Designing a minibinder for a sigma-70 region 4 domain protein

How can a small protein cover a patch of hydrocarbon and aromatic side chains while satisfying the charges around it? That is the problem posed by this site on an RNA polymerase sigma-70 region 4 domain-containing protein from Micrococcales. All structures and outcomes here come from computational prediction of the interface, not from measurement.

Target: MSTIDSPTMEELRRLRSRRSVTDLSYQRVLRALAGEMTQSEIAAQLHVTQSAVSQALKTARNVEEVRPGFSGASPYEIAQRYAAGELDRERALDELVRWPYDAIARSDGYDALIVDEPATHTLEEVVRAYREGLIDQDMYVAVGRALRSSSA

Starting binder: NKEKAKILEIIIKYLEEWANEVEEEIEEAEERIEEDGTGSEELKELKKLLKKLLYIALELKIELEDVRSQ

Backbone model:
């Protein structure tokens, strides 16, 4: 009785990232098409109800557009697209390093770190990506180093 | 330099282990808030601590990389 290779957590994380970025791409395309077609026309071609299209468009309204010059709307999305296999390592690192991170309030007091839901994209998204295994430690350190240099 | 790198590795390991423990405490605090509405100030302090631990660990990882490249 032979065994088949078992699924891995790395594979699951990759697939989770792929699902997420596919949903983002779907929502952006749906929103773009809604500017050219009626919701009824979209629903008919997708074989879903108009109500389903209407609800998806409400969700899509909150999705940020891809930033010009980048593969995503945020550092976290760039890391997701890397983990999903859409970006190679060099491209992902380049985008994460050159992302224009919003400034974190500088304070010698440690309680001044901004933690609330950002309208902004900060280092916290890179920390999240690293902790979730989307990027490895070498990439994480490279981004951290770049942020230190640009904030000097 | 080899000794400095070993010290940094040890400190980083402790900080990350501590951060993992803090994440577990955060999950527990979030459950308490859902169950009986208590602990929101504790949750805020835990989130601040987590971010400090991770930020310090990142700074030390950058230093470790510099030490190893000498």
């Amino acid at each position: 009785m032979s065994t088949i290779d078992s699924p891995t957590m790395e594979e699951l994380r990759r697939l989770r990232s792929r699902r997420s970025v596919t949903d983002l791409s779907y929502q952006r395309v749906l929103r773009a098409l809604a500017g050219e077609m009626t919701q009824s026309e979209i629903a008919a071609q997708l074989h879903v109800t108009q109500s389903a299209v209407s609800q998806a468009l409400k969700t899509a309204r909150n999705v940020e557009e891809v930033r010009p010059g980048f593969s995503g709307a945020s550092p976290y999305e760039i890391a997701q697209r890397y983990a999903a296999g859409e970006l190679d390592r060099e491209r992902a690192l380049d985008e994460l390093v050159r992302w224009p991170y919003d400034a974190i309030a500088r304070s010698d007091g440690y309680d001044a770190l901004i933690v609330d839901e950002p309208a902004t994209h900060t280092l916290e998204e890179v920390v999240r990506a690293y902790r979730e295994g989307l990027i490895d430690q070498d990439m994480y350190v490279a981004v951290g180093r770049a942020l230190r240099s640009s904030s000097a | 330099n080899k000794e400095k790198a070993k010290i940094l590795e040890i400190i980083i390991k402790y900080l990350e282990e501590w951060a993992n423990e803090v994440e577990e405490e955060i999950e527990e605090a979030e459950e308490r808030i859902e169950e009986d509405g208590t602990g929101s100030e504790e949750l805020k302090e835990l989130k601040k601590l987590l971010k400090k631990l991770l930020y310090i660990a990142l700074e030390l990882k950058i230093e470790l990389e510099d030490v190893r490249s000498q």

Below, residues numbered above 100 belong to the target, and the rest to the 70-residue binder. The binder's first helix offers Asn20 and Glu23 to Arg131, while its second, which includes positions 44 to 66, makes the other main contacts. Each trial mutates the current lead, initially the starting binder.

1. Q: Does A19Q/L58M damage predicted binding? A: It does, severely. Ala19 only grazes Arg131, while Leu58 packs against Tyr140 and Val141. The variant has no reliable docked structure, so the contacts cannot show which mutation is responsible.

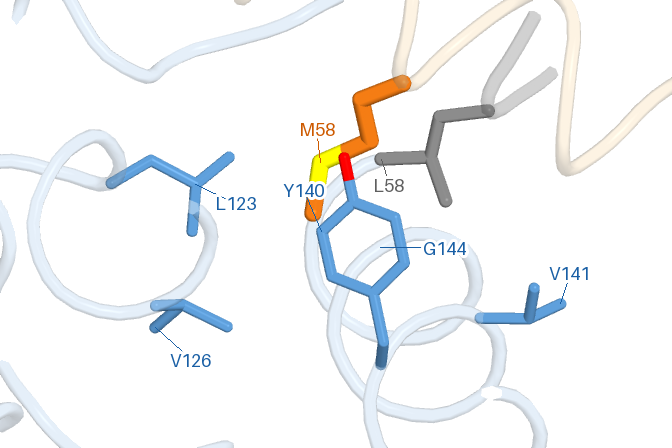
L58M near target Tyr140 and Val141, with the old side chain gray, the new one orange and target residues blue. Each close-up shows one of several predicted models, with close polar atoms joined by dashes; a bond that most other predictions lack is treated as absent in the text.

2. Q: Does A19G/K52I/I62P retain less predicted affinity than the current lead? A: Yes, far less, and its placement is uncertain. Lys52 hardly reaches Asp111, but Ile62 rests on Gly144, Arg145 and Arg148. Proline and glycine both tend to destabilize helices, a plausible cause.

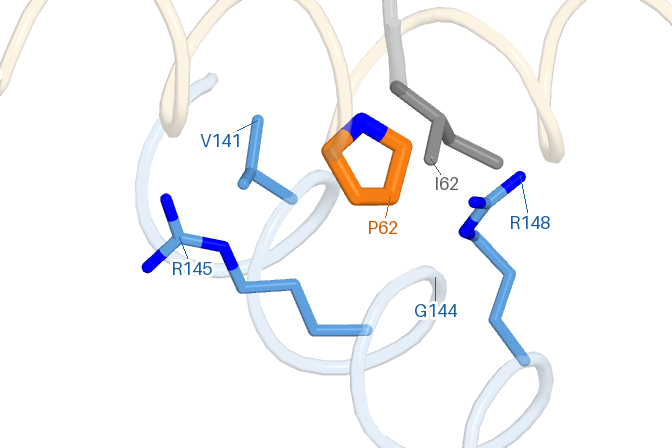
I62P beside target Gly144, Arg145 and Arg148.

3. Q: Should K51E/L54V/I62L be considered a downgrade? A: Yes, a large predicted downgrade. No dependable complex emerges. Glu51 replaces the lysine paired with Glu124 and may repel it. Valine also shortens the side chain covering Val127 and Arg131, and leucine reshapes position 62.

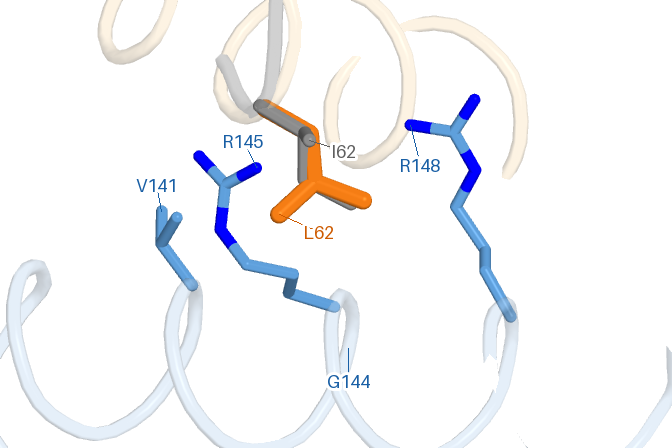
I62L near target Gly144, Arg145 and Arg148, with the variant laid onto the earlier design's pose.

4. Q: How does E59K/D66Q alter the modelled interaction? A: It is greatly diminished. Glu59 and Asp66 form salt bridges with Arg148 and Arg145. Reversing one charge and neutralizing the other probably suits these arginines poorly, though the variant cannot be placed with confidence.

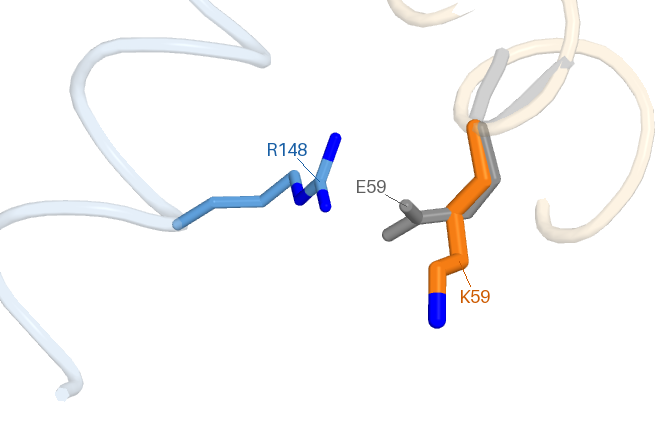
E59K and target Arg148, with the variant laid onto the earlier design's pose.

5. Q: How is predicted binding affected by K52L/L54S/E59R? A: Negatively. Leu52 gains packing against Tyr110, but small, polar Ser54 only brushes Val127 and Arg131, which leucine covered. Arg59 turns a salt bridge into a like-charge encounter with Arg148, and Ile62 loses its packing there. The losses apparently outweigh the gain.

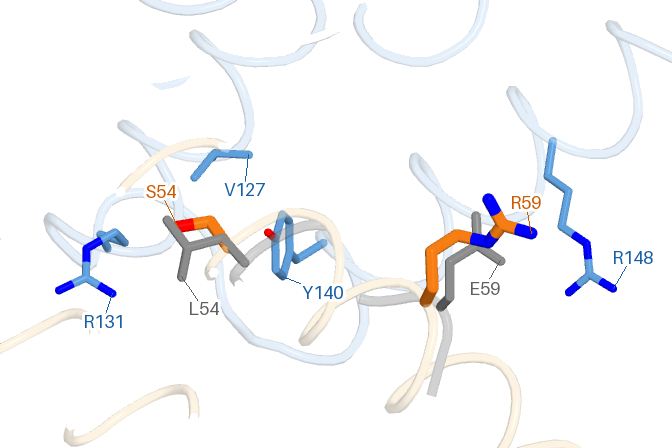
L54S and E59R with target Val127, Arg131, Tyr140 and Arg148.

6. Q: Is K52G/Y55I predicted to bind more strongly? A: No, much more weakly. Tyr55 packs against Leu123, whereas neither Ile55 nor Gly52 holds a lasting contact. Lys61 also slips off Val141, and the Ile62 backbone loses its hydrogen bond to Arg145. Isoleucine may lack the reach of the aromatic ring.

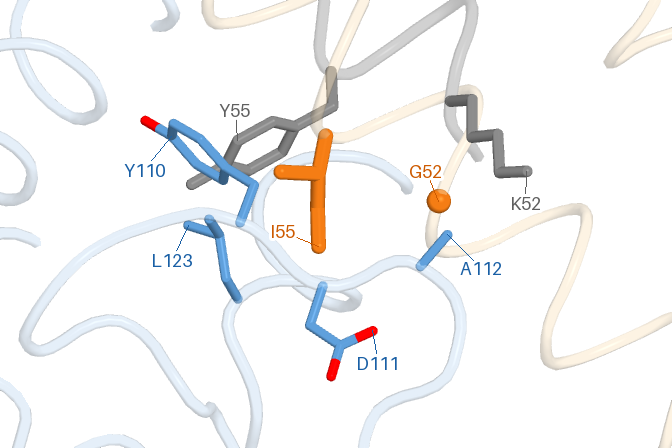
Y55I and K52G near target Tyr110, Asp111 and Leu123.

7. Q: Does E23Y/K52V/K61T harm modelled binding? A: It does, badly. The mutations remove the charge that pairs Glu23 with Arg131 and the long lysine that hydrogen-bonds to Tyr130 and Gln137. Without a trustworthy complex, their effects cannot be separated from that of Val52.

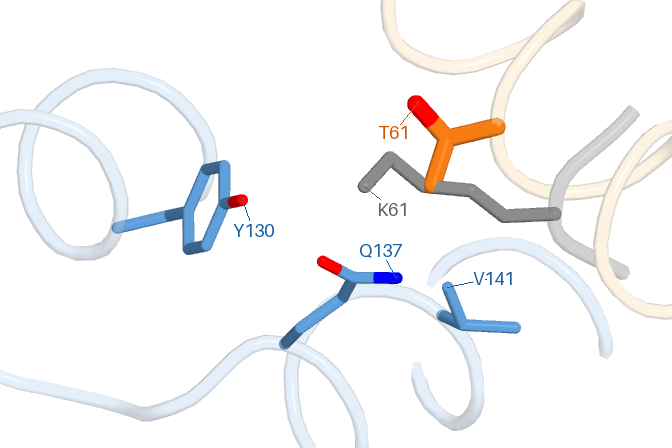
K61T beside target Tyr130, Gln137 and Val141.

8. Q: Does E23D/L58M keep less predicted affinity than the current lead? A: Yes, much less, with no settled binding geometry. Aspartate keeps the charge facing Arg131 but shortens its reach. Methionine at 58 has now accompanied two large losses, hinting that Tyr140 and Val141 prefer leucine, although it never appears alone.

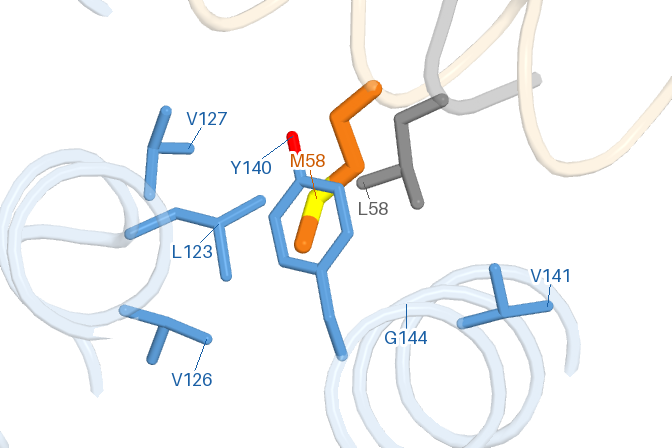
L58M among target Val127, Tyr140, Val141 and Gly144.

9. Q: Is N20D/K61M a downgrade from the current lead? A: No, a predicted upgrade, and it becomes the current lead. Asp20 turns a hydrogen bond with Arg131 into a salt bridge. Met61 gives up lysine's hydrogen bonds but packs against Tyr130, Gln137 and Tyr140, plausibly a better match for aromatic surroundings. Glu16 gains a hydrogen bond to Tyr130, while Glu59 stops packing on Arg148 but keeps its salt bridge. Either mutation could drive the gain.

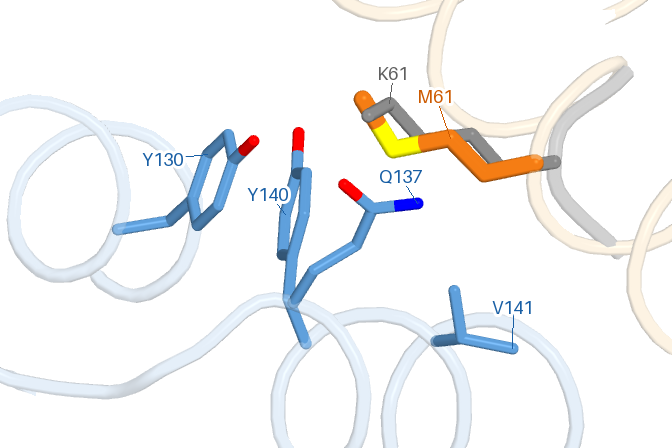
K61M with target Tyr130, Gln137, Tyr140 and Val141.

10. Q: What does E16D/Y55E/E59I do to the modelled interaction? A: It weakens it sharply. Asp16 trades the Tyr130 hydrogen bond for a salt bridge with Arg131, but Glu55 abandons tyrosine's packing on Leu123 and Val127, a nonpolar surface that probably disfavors charge. Ile59 cannot pair with Arg148, and packing on Glu124 and Gly144 also disappears.

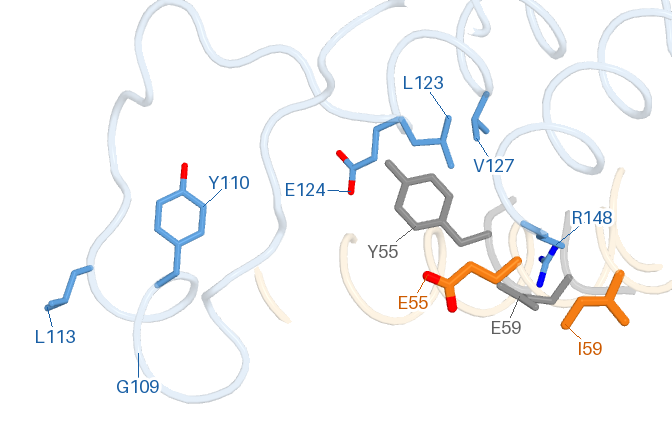
Y55E and E59I with target Leu123, Val127 and Arg148.

11. Q: How does computed binding respond to D20S/D66H? A: Negatively. Ser20 offers Arg131 a hydrogen bond in place of a salt bridge, and His66 drops the pairing with Arg145. Glu59 regains packing on Arg148 and Glu65 no longer crowds the like-charged Asp138, but this seemingly cannot repay the lost charge pairs.

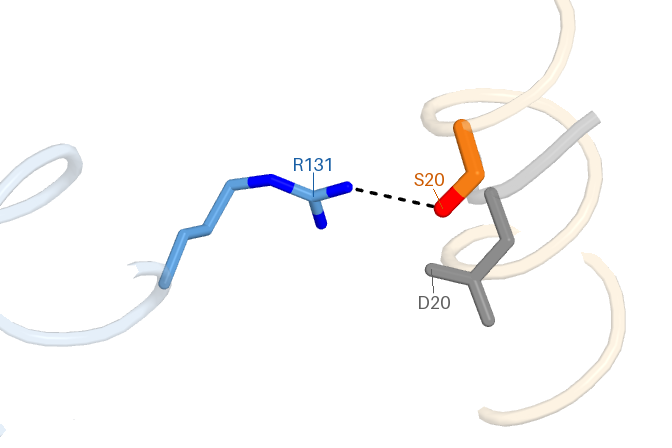
D20S facing target Arg131.

12. Q: Is A19R/E59K expected to bind more strongly? A: No, far more weakly. Both mutations put positive charge where the current lead approaches an arginine, Arg131 and Arg148 respectively. Repulsion is a reasonable guess, but the modelled complex is too uncertain to confirm it.

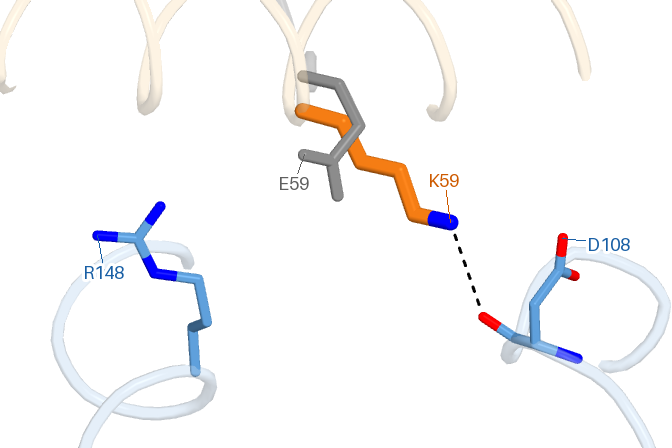
E59K near target Asp108 and Arg148.

13. Q: Does K51R/L54M/E59D damage predicted binding? A: It doesn't; binding improves in the model, and this becomes the current lead. Arg51 keeps the Glu124 salt bridge, adding packing on Ile114 and a hydrogen bond to the Val115 backbone. Flexible Met54 still covers Val127 and Arg131 and now reaches Tyr130 and Tyr140. Asp59 leaves Arg148 to pack against and hydrogen-bond with Tyr110. Elsewhere, Glu16 packs on Tyr130 and pairs with Arg131, and Lys48 pairs with Asp116. The broader interface likely explains the gain, which belongs to the mutations as a set.

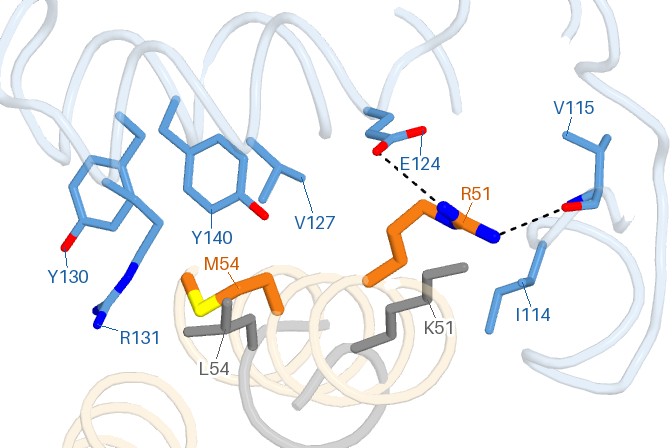
L54M and K51R with target Ile114, Val115, Glu124, Val127, Tyr130, Arg131 and Tyr140.

14. Q: Does A19L/K44R/E65S retain less predicted affinity than the current lead? A: Yes, far less. Leu19 packs on Arg131, but Glu16 loses its salt bridge there, and both Glu16 and Met54 stop packing on Tyr130, perhaps displaced by the added bulk. Arg44 loses lysine's faint contact with Asp116. Ser65 avoids the like charge of Asp138 but reduces the Arg145 salt bridge to a hydrogen bond.

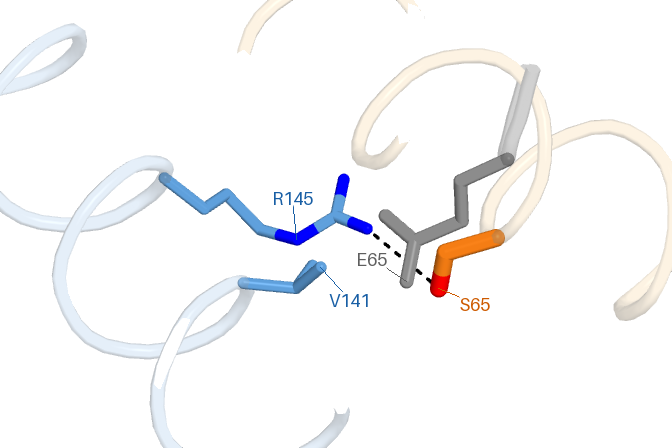
E65S beside target Val141 and Arg145.

15. Q: Should A19Y/I62T count as a downgrade? A: Yes, a steep one by prediction. Like leucine, Tyr19 packs on Arg131 while Glu16 loses its salt bridge and its Tyr130 packing. Smaller, more polar Thr62 merely skims the surface that isoleucine covered, and Lys48 parts from Asp116.

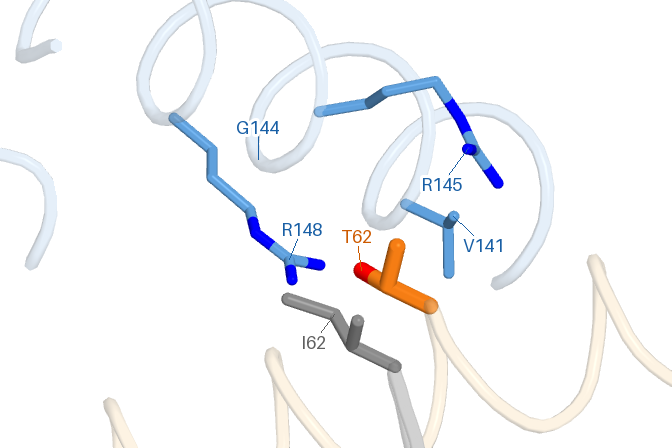
I62T near target Val141, Gly144, Arg145 and Arg148.

16. Q: How does E16N/Y55M change the modelled interaction? A: It is diminished. Neutral, shorter Asn16 makes only glancing contact with Tyr130 and Arg131. In the current lead, Tyr55 spans Leu113, Ile114, Leu123 and Val127 and hydrogen-bonds to the Glu124 backbone. Met55 keeps only Leu123, suggesting that hydrophobicity alone is insufficient. Lys48 also loses Asp116, and Met54 its packing on Tyr140.

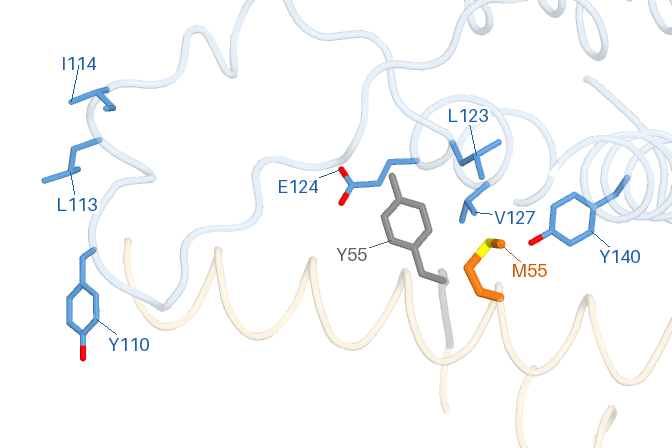
Y55M among target Leu113, Ile114, Leu123, Glu124 and Val127.

17. Q: How is predicted binding affected by E23W/K44R/K48H? A: Very negatively. Trp23 forfeits the Arg131 salt bridge, and neither it nor Arg44 finds a stable partner. His48 still packs on Ile114 but no longer pairs with Asp116. Glu16 and Met54 lose contacts too, so the damage seems to spread beyond the mutated positions.

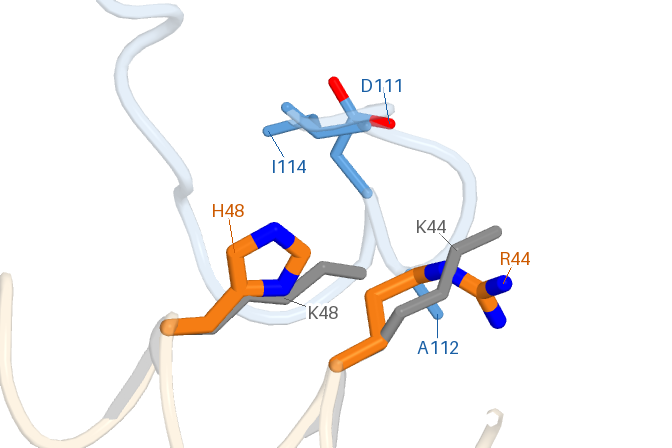
K48H and K44R near target Asp111, Ala112 and Ile114, with the old binder laid onto the new pose.

The best design comes from trial 13 and carries N20D/K51R/L54M/E59D/K61M. It is predicted to bind far better than the start, with a confidently modelled interface.

Final binder: NKEKAKILEIIIKYLEEWADEVEEEIEEAEERIEEDGTGSEELKELKKLLRKLMYIALDLMIELEDVRSQ

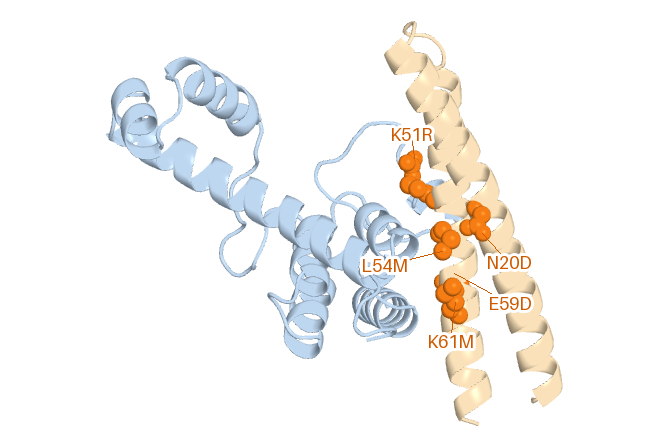
The final complex, with the target pale blue, the binder pale orange and side chains that differ from the start as orange spheres.

What does this target want? Every trial combines mutations, so preferences at individual positions are inferences. The predictions favor a hydrophobic center on the binder's second helix: Met54 and Met61 against Tyr130 and Tyr140, Tyr55 across Leu113, Ile114, Leu123 and Val127, Leu58 on Tyr140 and Val141, and Ile62 over Gly144 and the neighboring arginines.

Around that center they favor complementary charges. Glu16, Asp20 and Glu23 meet Arg131, and Glu65 and Asp66 meet Arg145. Lys48, Arg51 and Lys52 pair with Asp116, Glu124 and Asp111, respectively, while Asp59 and Ile56 engage Tyr110.

The predictions discourage positive charge at 59, neutralizing the acids that face arginines, small or polar replacements in the hydrophobic center, and proline or glycine within the helices. They also favor keeping Ala19 small, since the extra contact made by bulkier residues comes with losses nearby.